The target is a SAM-dependent methyltransferase from Pseudonocardiaceae.

Target sequence: MSQQTNWVPTSVDLEKPSAARAYDYLLGGNHNFAVDREFVDKLLLVQPEVKRFALMNRAFMRRAVLFMIERGIRQFLDLGSGIPTVGNVHEIAQAVDPASRVVYVDNEHVAVAHSQLILENNENAAMVHADITKPGLVLNDQVTGRLLDLTEPVGILAITIGHYILDEHDPAGVFAAYRDAVPSGSYLTLTHLTDDFAEQSVLTEAMKSSQNQVVARTKAQVLGLVGEYELVEPGLVTTSQWRPERADEAHPESEDGLYAGVARKG

Starting binder: GGGDRDRERERLERRLRALKAKNRQLVKRFVEIAYEYARLAAGEDSGDEETKRERERYMRELLRLADMLHDVKRQIMDVRRRLREL

Nothing here was assayed: all structures and effects on binding are a model's predictions.

What happens when the binder takes A to V at position 38 and L to F at position 63? A38, in its first helix, rests on target E38 and F39, while L63, in its second, grazes target L45. The variant scores far below the starting design, which remains the template. It has no reliable docked position. Both swaps add bulk, so crowding is plausible at either site.

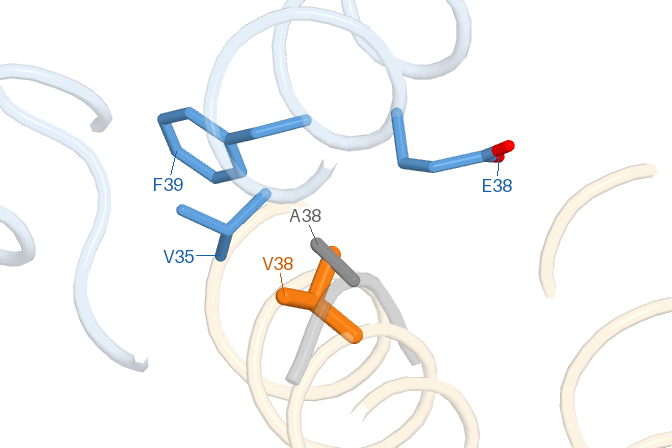
Binder A to V at position 38, overlaid on the earlier pose near target V35, E38 and F39, with the old side chain gray, the new one orange and target residues blue. In every panel, a dashed line is a polar contact in that particular model; the discussion ignores those that don't recur across predictions.

How do L to W at position 62 and L to M at position 69 fare? These second-helix leucines lie against target K42 and V46, respectively. The pair is predicted to be very harmful, and the model cannot place the binder with confidence. Both replacements are hydrophobic, so shape may matter as much as oiliness here.

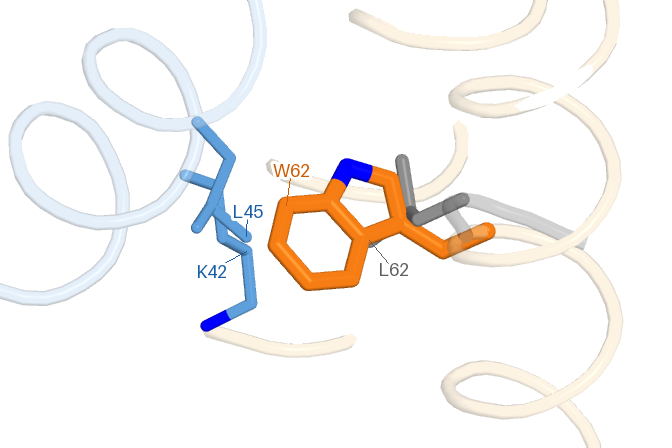
Binder L to W at position 62, near target K42 and L45.

What about K to R at position 20 with G to D at position 47? Binder K20, in the first helix, forms a salt bridge with target E199; loop residue G47 makes no lasting target contact. This design ranks far better and becomes the template. R20 keeps the bridge, D47 stays off the target, and binder R80 gains a hydrogen bond to the backbone of target D196. Arginine's broad charged tip may suit this acidic loop, or aspartate may steady the binder's own loop, but the round cannot separate the two.

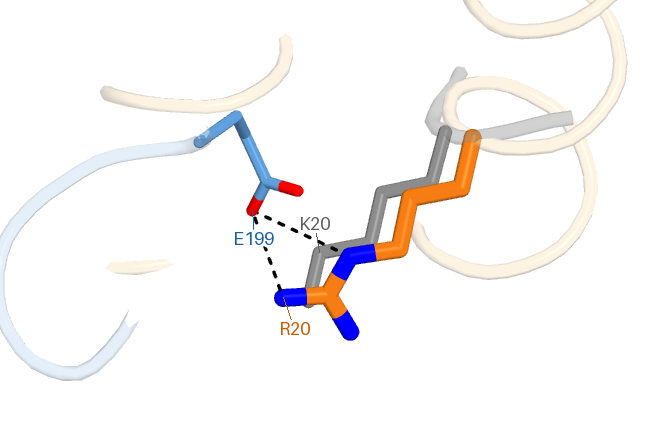
Binder K to R at position 20, beside target E199.

The next round makes A to S at position 34 and L to D at position 62: what follows? Binder A34 touches target F39, and L62 leans on target K42. The result scores far below the template, with no dependable binding arrangement. Aspartate could in principle pair with lysine, but both swaps put polar groups into nonpolar contacts, which may cost more than it returns.

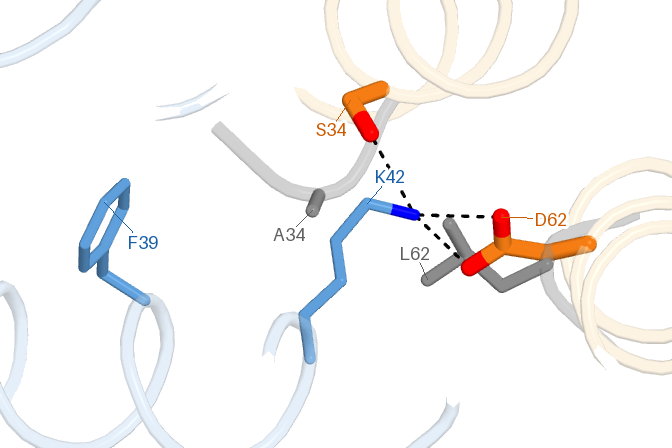
Binder A to S at position 34 and L to D at position 62, with target F39 and K42.

What comes of R to M at position 39 and L to P at position 62? Binder R39 hydrogen-bonds to the backbone of target E15, and L62 again starts against target K42. The swaps are predicted to be strongly deleterious, leaving the docking uncertain. Methionine's side chain cannot donate that hydrogen bond, and proline probably disrupts the second helix.

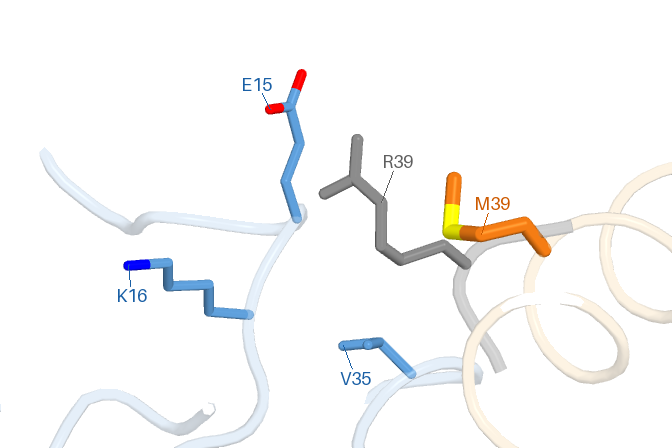
Binder R to M at position 39, near target E15, K16 and V35.

How does the binder respond to V to I at position 31 and A to R at position 41? In the first helix, V31 nestles against target F39, E205 and A206, and A41 meets target E38. The variant ranks far worse, and no trustworthy complex emerges. Arginine beside glutamate looks attractive, but either enlarged side chain may lack room.

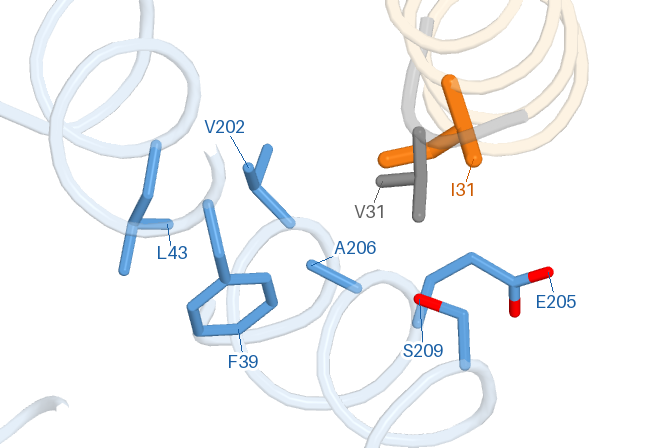
Binder V to I at position 31, among target F39, L43, V202, E205, A206 and S209.

What is the effect of A to L at position 34 with H to Y at position 70? Binder A34 sits on target F39, while H70 touches target V46 and hydrogen-bonds to the backbone of target L45. This design is predicted to bind much more weakly. L34 reaches target F39 and K42, but Y70 holds no steady contact. Binder Y35 gains hydrogen bonds, yet V27, V31 and A38 lose packing against target S201, F39 and E38, respectively. The leucine may shift the first helix, while losing histidine may loosen the second.

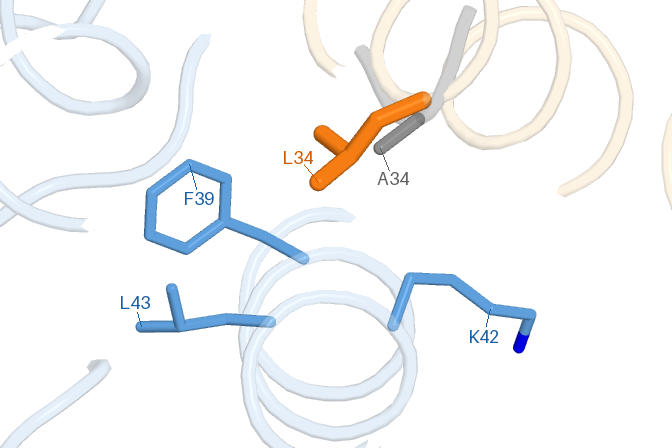
Binder A to L at position 34, with target F39, K42 and L43.

Where do L to I at position 63 and K to L at position 73 lead? Binder L63 only brushes target L45, whereas K73 forms a salt bridge with target E49. The pair scores far below the template and yields no convincing placement. Losing the charge pair is a likely reason, though isoleucine also fits helices less readily than leucine.

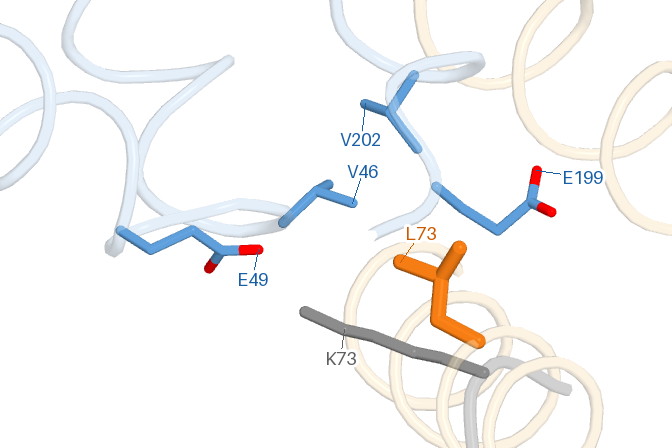
Binder K to L at position 73, near target V46, E49, E199 and V202.

What should we expect from F to D at position 30 and E to K at position 44? Binder F30 covers target K42, L43 and V46; loop residue E44 has no persistent target partner. The prediction is that these swaps are highly deleterious, and the binder finds no assured position. Putting a small, charged group on a largely hydrophobic patch is the likelier cause.

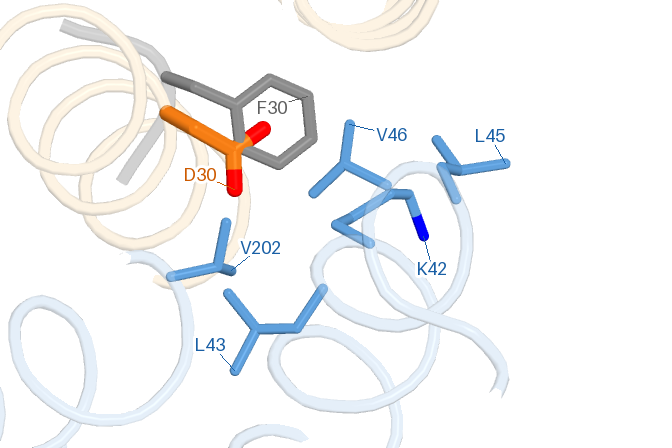
Binder F to D at position 30, overlaid on the earlier pose near target K42, L43, L45, V46 and V202.

How do K to R at position 28 and Y to V at position 37 compare with the template? In the binder's first helix, K28 lies along target E205 and Y37 along target K42. The variant ranks worse. Both replacements only skim those partners, and binder Y35 loses its packing on target F39 and S209. Valine may be too short to replace the ring's contact and offers no charge in compensation.

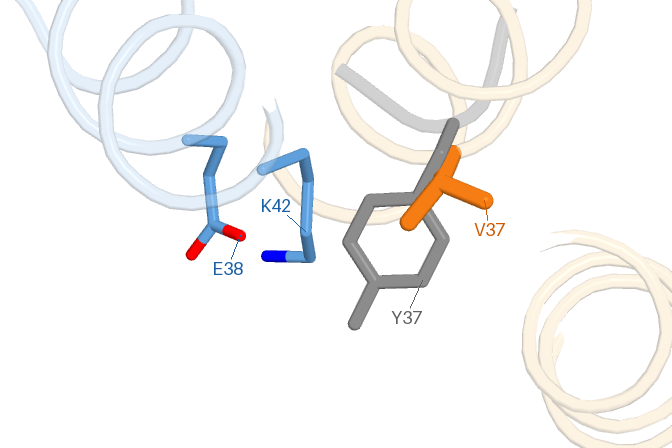
Binder Y to V at position 37, beside target E38 and K42.

What if the swaps are F to V at position 30 and A to N at position 41? Binder F30 spans target K42, L43 and V46, and A41 abuts target E38. Together they are predicted to be very harmful, with no settled docking. Valine stays nonpolar but probably covers too little of the patch, and asparagine is less favorable in a helix than alanine.

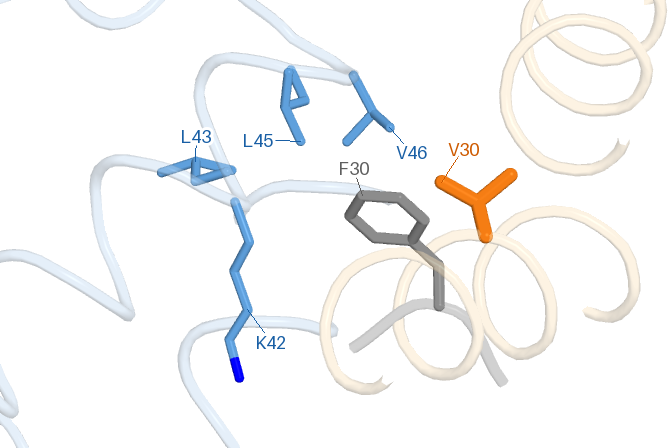
Binder F to V at position 30, with target K42, L43, L45 and V46.

What results from Y to D at position 37 and A to V at position 38? Binder Y37 rests on target K42, and A38 on target V35, E38 and F39. The design is predicted to bind more tightly and becomes the template. D37 forms a salt bridge with target K42, despite the like charge of target E38 nearby, and V38 fits against target V35, E38 and K42. Binder R55 now pairs with target E38, and binder Y35 hydrogen-bonds to the backbone of target A206 and S210. These gains seem to outweigh lost packing on target F39 and S201. V38 also appeared in the first round, so either F63 caused that drop or valine needs this new context.

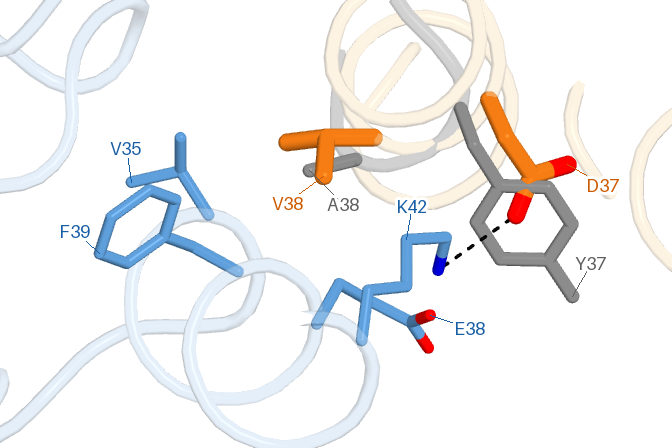
Binder A to V at position 38 and Y to D at position 37, with target V35, E38, F39 and K42.

How does this template take K to R at position 28 and A to Q at position 34? Binder K28 touches target E205, and A34 now touches target K42. The variant scores below the template. R28 makes no stable contact, while Q34 packs against target F39 and K42 and hydrogen-bonds to the F39 backbone. Binder Y35, however, loses target P17, F39 and its bond to A206. Both rounds with R28 disturb Y35, although neither isolates that swap.

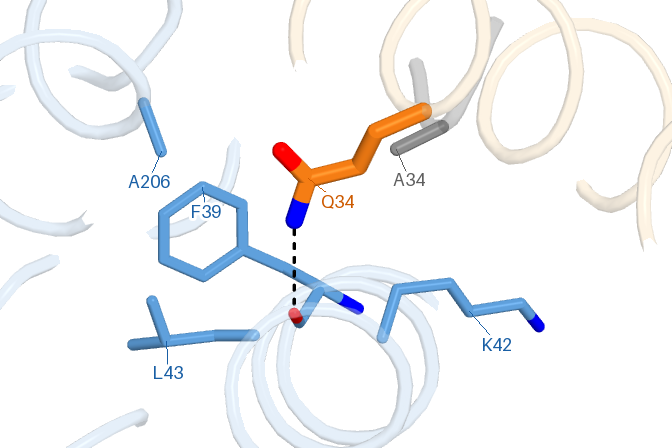
Binder A to Q at position 34, near target F39, K42, L43 and A206.

What do Y to Q at position 35 and R to K at position 80 do? Binder Y35 contacts target P17, F39 and S209 and bonds to the backbone of A206 and S210. Binder R80 bonds to the backbone of target D195 and D196 and pairs with E199. The design ranks far worse. Q35 holds only target S209, through packing and a hydrogen bond, and K80 merely grazes target D195, D196 and F197. Hydrogen-bonding ability or charge alone apparently cannot replace the larger groups' shape and reach.

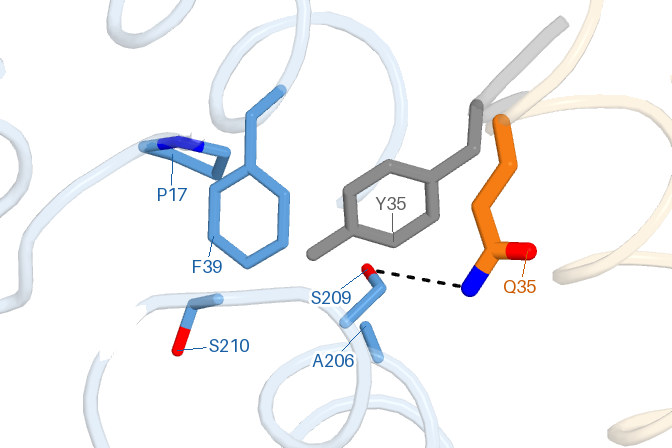
Binder Y to Q at position 35, with target P17, F39, A206, S209 and S210.

The best design carries R20, D37, V38 and D47 and ranks far better than the start, with a confidently predicted interface.

Final binder: GGGDRDRERERLERRLRALRAKNRQLVKRFVEIAYEDVRLAAGEDSDDEETKRERERYMRELLRLADMLHDVKRQIMDVRRRLREL

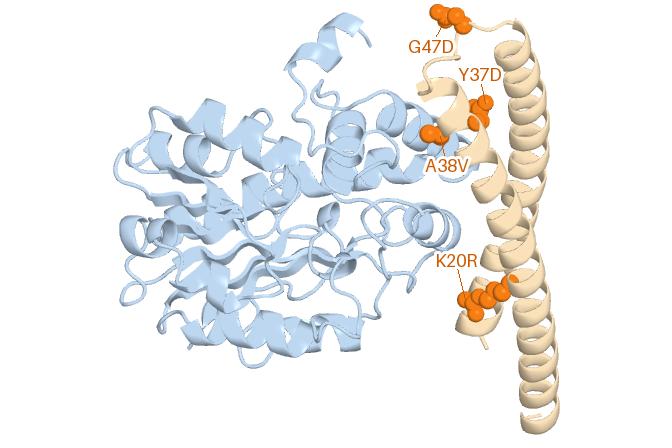
The final complex, with the target pale blue, the binder pale orange and side chains that differ from the start as orange spheres.

For this target, the predictions favor a nonpolar center flanked by matched charges. The binder's center uses aromatic F30 against target K42, L45 and V46, Y35 between target P17, F39 and S209, compact side chains at 31, 34, 38 and 41, and leucines at 62, 63 and 69. Around it, binder R20 and R80 meet target E199, K73 meets target E49, R55 meets target E38, and D37 meets target K42, while H70 bonds to the target's L45 backbone. Because swaps came in pairs, individual preferences remain inferences. The predictions argue against shrinking the aromatics at 30 and 35, replacing A34, A41 or L62, lengthening K28 to arginine, and giving up the polar contacts at 70, 73 and 80.